Engineer: What surface does this minibinder cover on its target, a sigma-70 family RNA polymerase sigma factor from Bacteroidota?

Target: MENVKLIKNLKKGKESAFKEVYFTYYDKLYNVAKRFNFKFLTPDDFVQESFLKLYNKRALLKEDVVFEKQLFVICKHIIINHINRENKVIPLDTSKLEMIEEDAELESLEEMRIKLYFLIDQLPAQQQKIFTLHKLENLTYQEIAAITNLSEKTIANHIYLANKFIQKKIAGA

Starting binder: RISFEPFFLLAKIAEEFLEENGFDPSEDFDFDEDIISSLLSFLRQKFEEATGSFNEETEEAIIKFLKNFLYVFRN

Folding the sequences together gives this model.
Amino acid sequence: MENVKLIKNLKKGKESAFKEVYFTYYDKLYNVAKRFNFKFLTPDDFVQESFLKLYNKRALLKEDVVFEKQLFVICKHIIINHINRENKVIPLDTSKLEMIEEDAELESLEEMRIKLYFLIDQLPAQQQKIFTLHKLENLTYQEIAAITNLSEKTIANHIYLANKFIQKKIAGA
Amino acid sequence: RISFEPFFLLAKIAEEFLEENGFDPSEDFDFDEDIISSLLSFLRQKFEEATGSFNEETEEAIIKFLKNFLYVFRN
């Protein structure tokens, strides 16, 4: 369905439009929530909260912005609120971020973390596992090899392919 | 995975409750126990009227929905 038509139907509260986006994005949102491993929020609760917020604020949707981007803004706010409530340490190394332009740096960091988790969900399953263990949980190739029974060479190849995919998607955004 | 149809129906019913009681669905609220009890009763009644059935699975879905609904409006 065309973006403007989809958003107009969502703003009107049309069931068919909400059903389309619900089934299109359910698994993606579910998997993103699993990555954050919230103590008090199940992945199903996160998806339900996301679509309830979308429904309640549907009149505010912008017809000239891609729907997926607006959904991600809603999801980002929900994730940040739950992180703050749980005082959760995100397992992404942010200590190496360099001097960045002022004013938008903190918000940009959180946006990048959330975007990264959405991109990880698009990787093939074994690449998701290996990338997460290495980049997010800070395991060495040797530690990952012990867990997965894969060779370090195979692990390095999975990391290389995952990085290439993520860099391409970030550059095209 | 949560089924779309009961979720969407409950969202519409909850919006109706907010409007009938003078709440703006797009705003955040903190509901007292009396309003929460009234909302739960309204969800049960309207869901049964719309679907023609009420059972333990329906009750569990309504309670789960209400918990998430209240959380959305506290933040």
């Amino acid at each position: 369905m065309e973006n403007v038509k989809l958003i107009k139907n969502l703003k009107k509260g049309k069931e068919s439009a909400f059903k389309e986006v619900y089934f299109t994005y359910y698994d993606k949102l579910y998997n993103v929530a699993k990555r954050f491993n919230f103590k008090f929020l199940t992945p199903d609760d996160f998806v339900q909260e996301s679509f309830l917020k979308l429904y309640n604020k549907r009149a505010l949707l912008k017809e000239d912005v891609v729907f997926e981007k607006q959904l991600f803004v809603i999801c980002k706010h929900i994730i940040i609120n739950h992180i703050n409530r749980e005082n959760k340490v995100i397992p992404l190394d942010t200590s190496k971020l360099e001097m960045i332009e002022e004013d938008a740096e903190l918000e940009s960091l959180e946006e990048m973390r959330i975007k990264l988790y959405f991109l990880i969900d698009q990787l093939p399953a074994q690449q998701q596992k290996i990338f997460t263990l290495h980049k997010l949980e800070n395991l060495t190739y040797q530690e990952i090899a012990a867990i997965t029974n894969l060779s370090e060479k195979t692990i390095a190849n999975h990391i290389y392919l995952a990085n290439k995919f993520i860099q391409k998607k970030i550059a095209g955004a | 995975r949560i089924s779309f149809e009961p979720f969407f129906l409950l969202a519409k019913i909850a919006e109706e409750f907010l409007e009938e009681n003078g709440f703006d669905p797009s705003e955040d609220f903190d509901f007292d126990e009396d309003i929460i009890s009234s909302l739960l009763s309204f969800l049960r009644q309207k869901f049964e009227e719309a679907t023609g059935s009420f059972n333990e699975e329906t009750e569990e879905a309504i309670i789960k929905f209400l918990k998430n609904f209240l959380y959305v409006f506290r933040n």

Analyst: A largely helical face, where the target's Phe18, Tyr22, Phe23, Phe51, Leu52 and Tyr55 lie among charged residues. The binder meets it with its opening loop and first and third helices. Every structure and outcome here is computed, with no binder made or tested.

Engineer: With the starting binder as the parent sequence, what does Phe4→Lys + Glu5→Asn do?

Analyst: Phe4 rests against the target's Glu15, Phe18, Lys19, Tyr22 and Phe23, while Glu5 pairs with its Lys19. The model finds this candidate much less likely to bind and cannot place it reliably. Putting charge among aromatic rings is a plausible cause, though the salt bridge goes too.

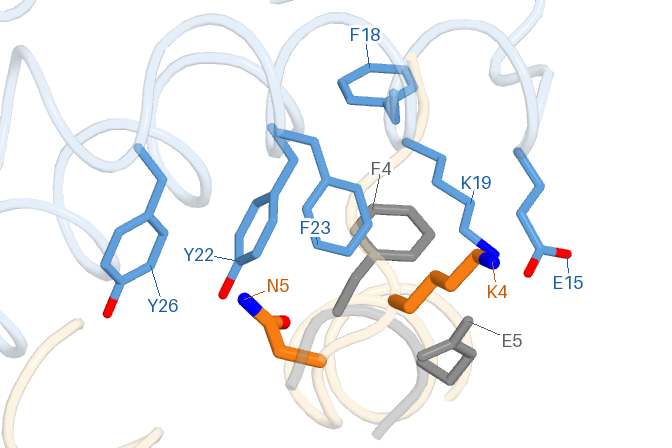
Phe4→Lys + Glu5→Asn overlaid on the parent's pose near target Phe18, Lys19 and Tyr22, with old side chains gray, new ones orange and target residues blue. The close-ups each come from a single predicted structure, whose polar contacts are dashed; the text follows the consensus of the predictions, so the two can differ.

Engineer: And the binder's Glu15→Pro?

Analyst: That glutamate lies against target Tyr55, hydrogen-bonds to it and forms a salt bridge with Arg58. Binding becomes far less likely by the model, with no dependable pose. Proline cannot supply those polar bonds and probably disturbs the first helix.

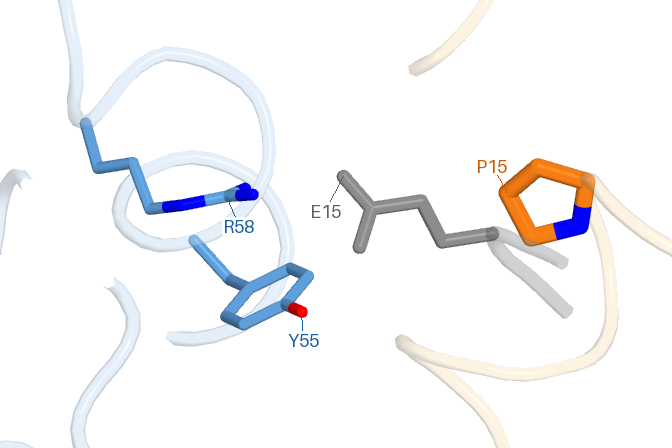
Binder Glu15→Pro beside target Tyr55 and Arg58.

Engineer: What about Phe4→Met + Lys12→Asn?

Analyst: Phe4 sits in the aromatic cluster, and Lys12 leans on target Tyr55. The predicted chance of binding drops sharply, and the pose is uncertain. Flexible methionine may replace a flat ring poorly, or asparagine may be too short.

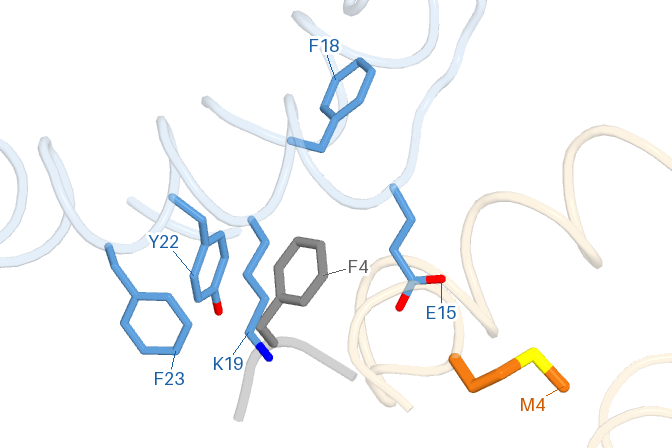
Phe4→Met overlaid on the parent's pose by target Phe18, Tyr22 and Phe23.

Engineer: Phe4→Ile + Phe8→Trp?

Analyst: Both rings touch the target's Glu15 and Phe18, and Phe8 also reaches Tyr55. This candidate is much less likely to bind in the model, which settles on no placement. Both replacements are hydrophobic, so shape may be the problem: one is branched, the other bulkier.

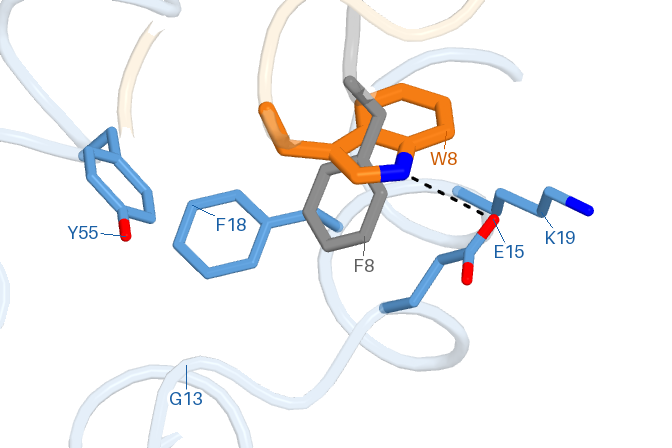
Phe8→Trp near target Glu15, Phe18 and Tyr55.

Engineer: What happens with Phe8→His?

Analyst: This changes only the ring between the target's Phe18 and Tyr55. By the model, binding is far less likely. Histidine touches the same residues, so the contacts don't explain it; perhaps a smaller, polar ring buries less favorably.

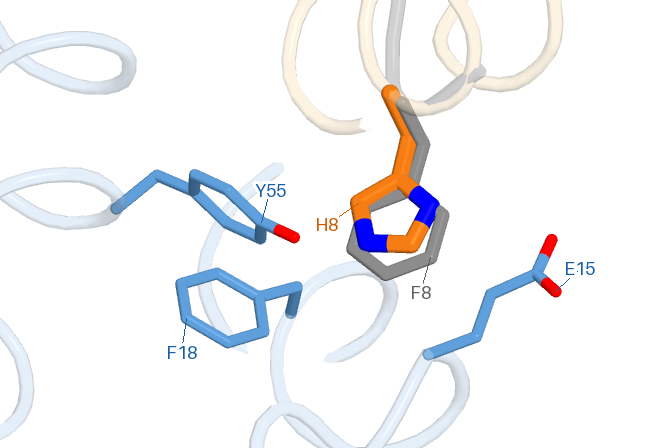
Phe8→His by target Glu15, Phe18 and Tyr55, with the parent overlaid on the new pose.

Engineer: How about Arg1→Lys + Phe73→Trp?

Analyst: Arg1 lies on target Tyr26 and pairs with Asp27, while Phe73, in the third helix, touches Asn56. The pair is predicted less likely to bind. Lysine keeps Tyr26 but loses the salt bridge, and tryptophan finds no lasting partner. Either loss could matter.

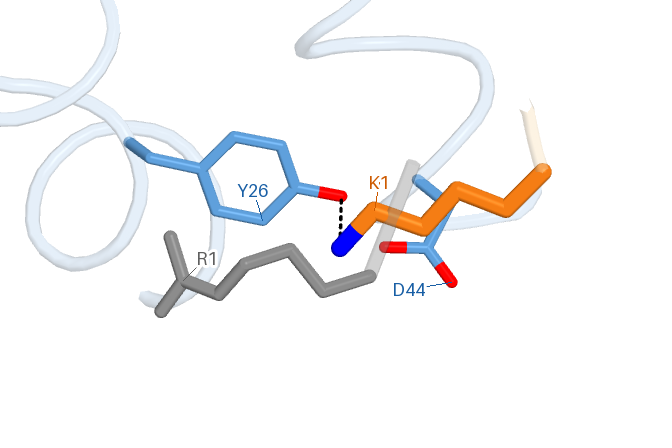
Arg1→Lys near target Tyr26 and Asp44, with the parent overlaid on the new pose.

Engineer: And Arg1→Lys + Phe65→Glu?

Analyst: Besides the arginine, this replaces a third-helix ring resting on target Leu52. The modelled likelihood of binding falls steeply. Lysine keeps both of Arg1's partners here, but Glu65 makes no stable contact and the binder shifts. Phe7 and Asn68 lose contacts with target Gln48, and Lys64 its salt bridge to target Asp45. I suspect the charge introduced beside a leucine.

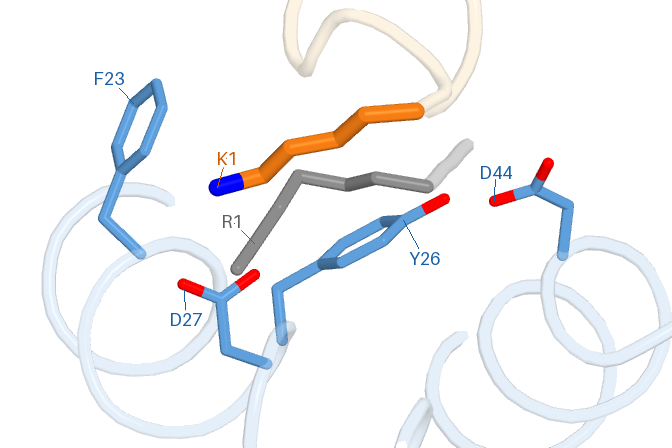
Arg1→Lys near target Tyr26 and Asp27, with the parent overlaid on the new pose.

Engineer: What does Phe4→Met + Phe7→Tyr give?

Analyst: Phe7 shares target Tyr22 with Phe4 and also contacts Gln48, Phe51 and Leu52. The model rates the candidate much less likely to bind, without a trustworthy pose. An added hydroxyl may suit that mostly nonpolar pocket badly, but methionine could be responsible.

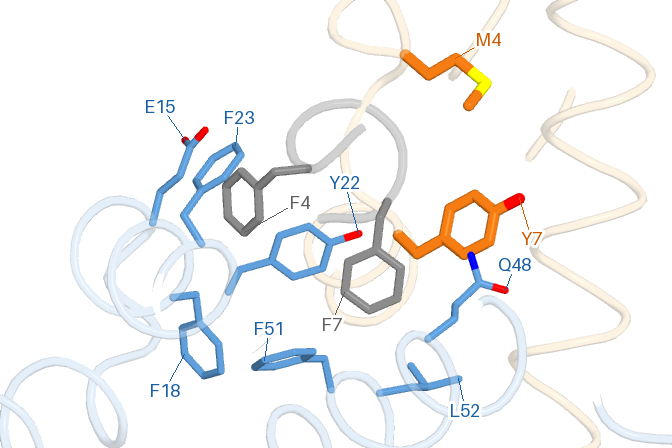
Phe4→Met + Phe7→Tyr overlaid on the parent's pose by target Phe18, Tyr22, Phe51 and Leu52.

Engineer: What about the binder's Glu15→Leu?

Analyst: The glutamate's partners are target Tyr55 and Arg58. Leucine makes binding less likely, by the model. It touches Tyr55 and Asn56 but forms neither polar bond, and the binder's Ile2 and Lys64 lose target Asp44 and Asp45, respectively. As with proline, the missing carboxylate probably matters.

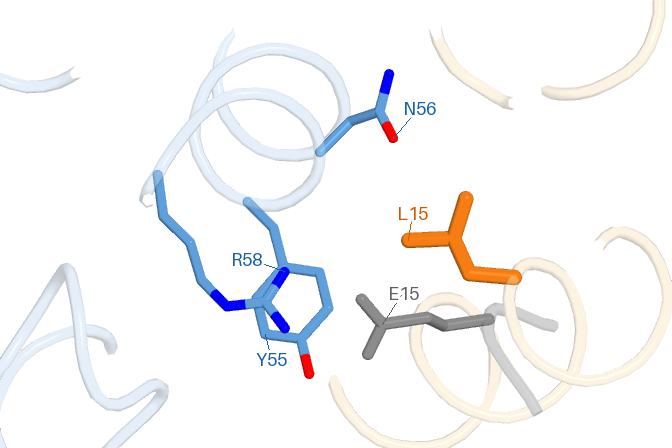
Binder Glu15→Leu beside target Tyr55, Asn56 and Arg58.

Engineer: And Glu15→Leu + Ser26→Glu?

Analyst: Along with that glutamate, this changes a loop serine grazing target Asn56 and Lys57. Binding is predicted to be far less likely than for the parent sequence, and no reliable pose emerges. Leucine alone costs less, so Glu26 seems to add harm, for unclear reasons.

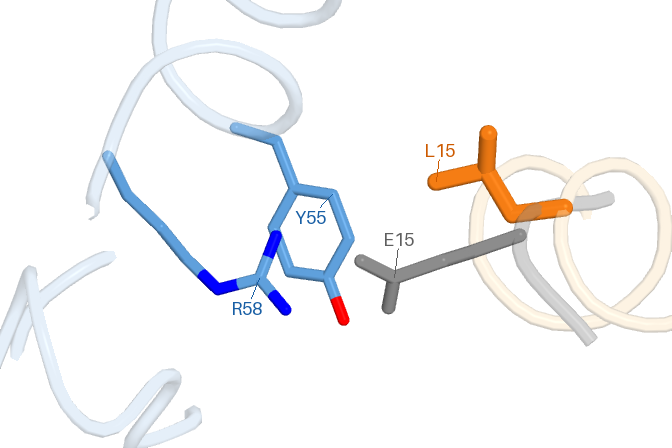
Binder Glu15→Leu with target Tyr55 and Arg58.

Engineer: How does Glu5→Gln + Asp28→Asn fare?

Analyst: Glu5 pairs with target Lys19, and the loop residue Asp28 only brushes target Lys53. This candidate is more likely to bind, by the model, and becomes the parent sequence. Gln5 just skims the target's Glu15 and Lys19, while Asn28 hydrogen-bonds to Lys57. That bond may help, as may less negative charge near the target's Glu15, but neither edit appears alone.

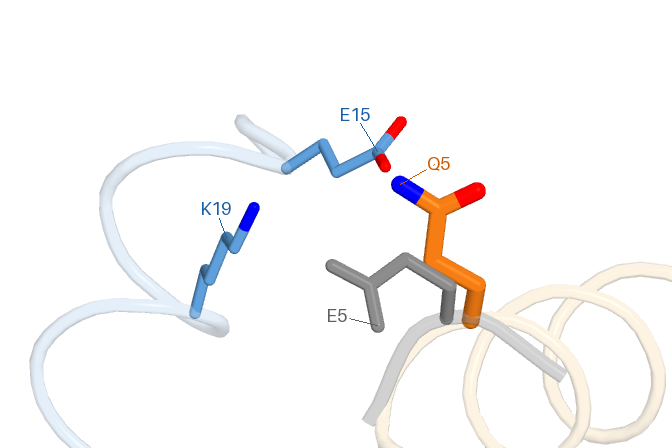
Glu5→Gln near target Glu15 and Lys19.

Engineer: On that parent, what about Lys12→Tyr?

Analyst: Lys12 lies against target Tyr55. The edit leaves binding much less likely in the model, with the placement unresolved. Given the earlier asparagine candidate too, a long, flexible, positive side chain may suit this spot.

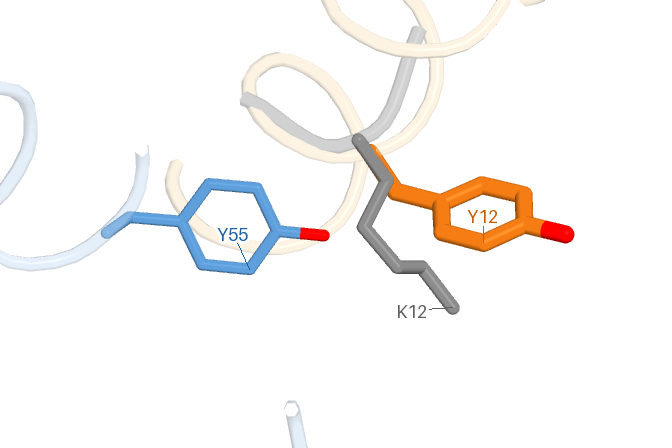
Lys12→Tyr beside target Tyr55.

Engineer: And Ser3→Thr?

Analyst: Ser3, just before the first helix, has only glancing contact with target Tyr22. The prediction is that binding becomes less likely. Threonine touches Tyr22 just as lightly, but neighboring Ile2 loses target Gln48, so branching may nudge the loop.

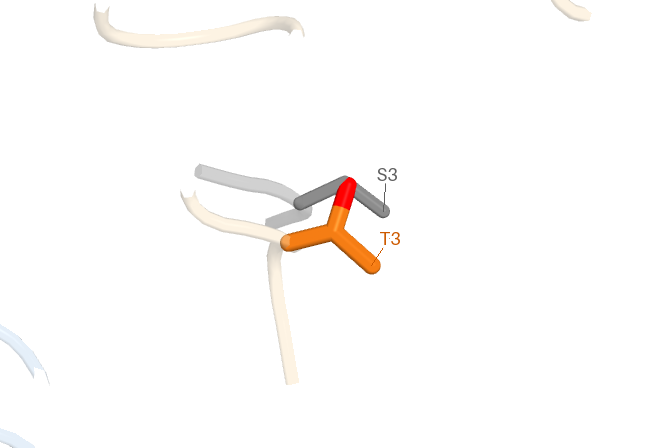
Ser3→Thr, with no target residue near enough to draw.

Engineer: Phe7→Tyr + Phe8→His?

Analyst: Together these rings cover target residues including Phe18, Tyr22, Phe51, Leu52 and Tyr55. The model judges binding far less likely and offers no firm pose. Both edits add polarity to a nonpolar patch; histidine is costly alone on the earlier parent, so tyrosine's share is unknown.

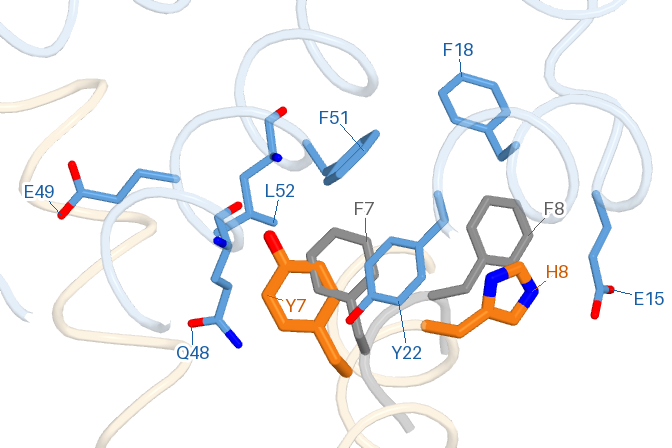
Phe7→Tyr + Phe8→His overlaid on the parent's pose by target Phe18, Tyr22, Phe51 and Leu52.

Engineer: What about Ile2→Leu + Glu27→Tyr?

Analyst: Ile2 hydrogen-bonds through its backbone to target Tyr22 and Tyr26 and touches Asp44 and Gln48. Glu27, in a loop, grazes target Lys57. By the model, this candidate is much less likely to bind. Leucine keeps everything but Asp44, while Tyr27 meets target Tyr160, outside the main site. These changes don't readily explain so large a drop.

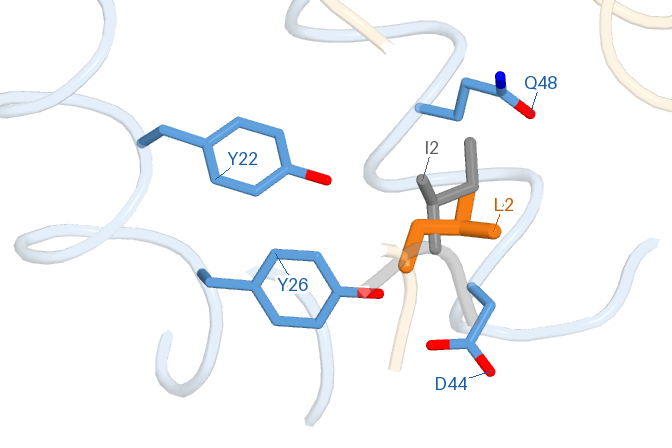
Ile2→Leu among target Tyr22, Tyr26, Asp44 and Gln48.

Engineer: And Tyr71→Ala?

Analyst: This third-helix tyrosine rests on target Glu49, His82 and Arg85. With alanine, the model finds binding more likely, and the edit is kept. Ala71 still touches Glu49, and its backbone hydrogen-bonds to Arg85. The binder's Pro25 gains a backbone bond to target Lys57, though Asn68 and Val72 lose Glu49. Removing the ring may let the binder seat better.

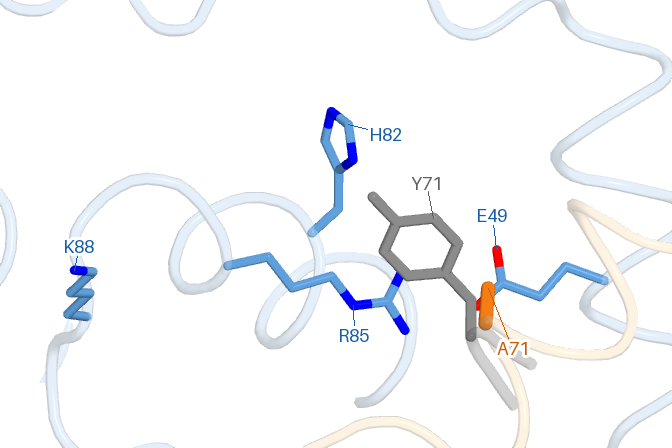
Tyr71→Ala near target Glu49, His82 and Arg85.

Engineer: Which design is best overall?

Analyst: The one carrying Glu5→Gln + Asp28→Asn + Tyr71→Ala. It has a confidently modelled interface and is predicted far more likely to bind than the start.

Final binder: RISFQPFFLLAKIAEEFLEENGFDPSENFDFDEDIISSLLSFLRQKFEEATGSFNEETEEAIIKFLKNFLAVFRN

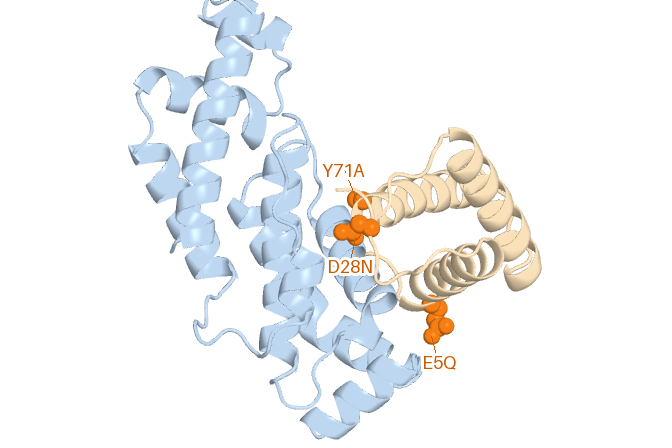
The final complex, with the target pale blue, the binder pale orange and side chains differing from the start as orange spheres.

Engineer: So what does this target want from a binder?

Analyst: The predictions favor phenylalanines at binder positions 4, 7 and 8 over the target's aromatic patch, with Phe65 and Phe69 on its Leu52. Among these, only Phe8 is edited alone, and Phe69 never is edited.

Around that core, they favor the binder's Glu15 for target Tyr55 and Arg58, and Lys12, which finally pairs with the target's Glu15. The opening loop keeps Arg1 for target Asp27, Ile2 and a small Ser3. Neutral amides at binder positions 5 and 28 are favored together, ending up hydrogen-bonded to the target's Glu15 and Lys57. Position 71 does better with alanine than tyrosine.

They argue against polar or reshaped replacements for the core rings, losing the carboxylate at binder position 15, and a tyrosine at 12.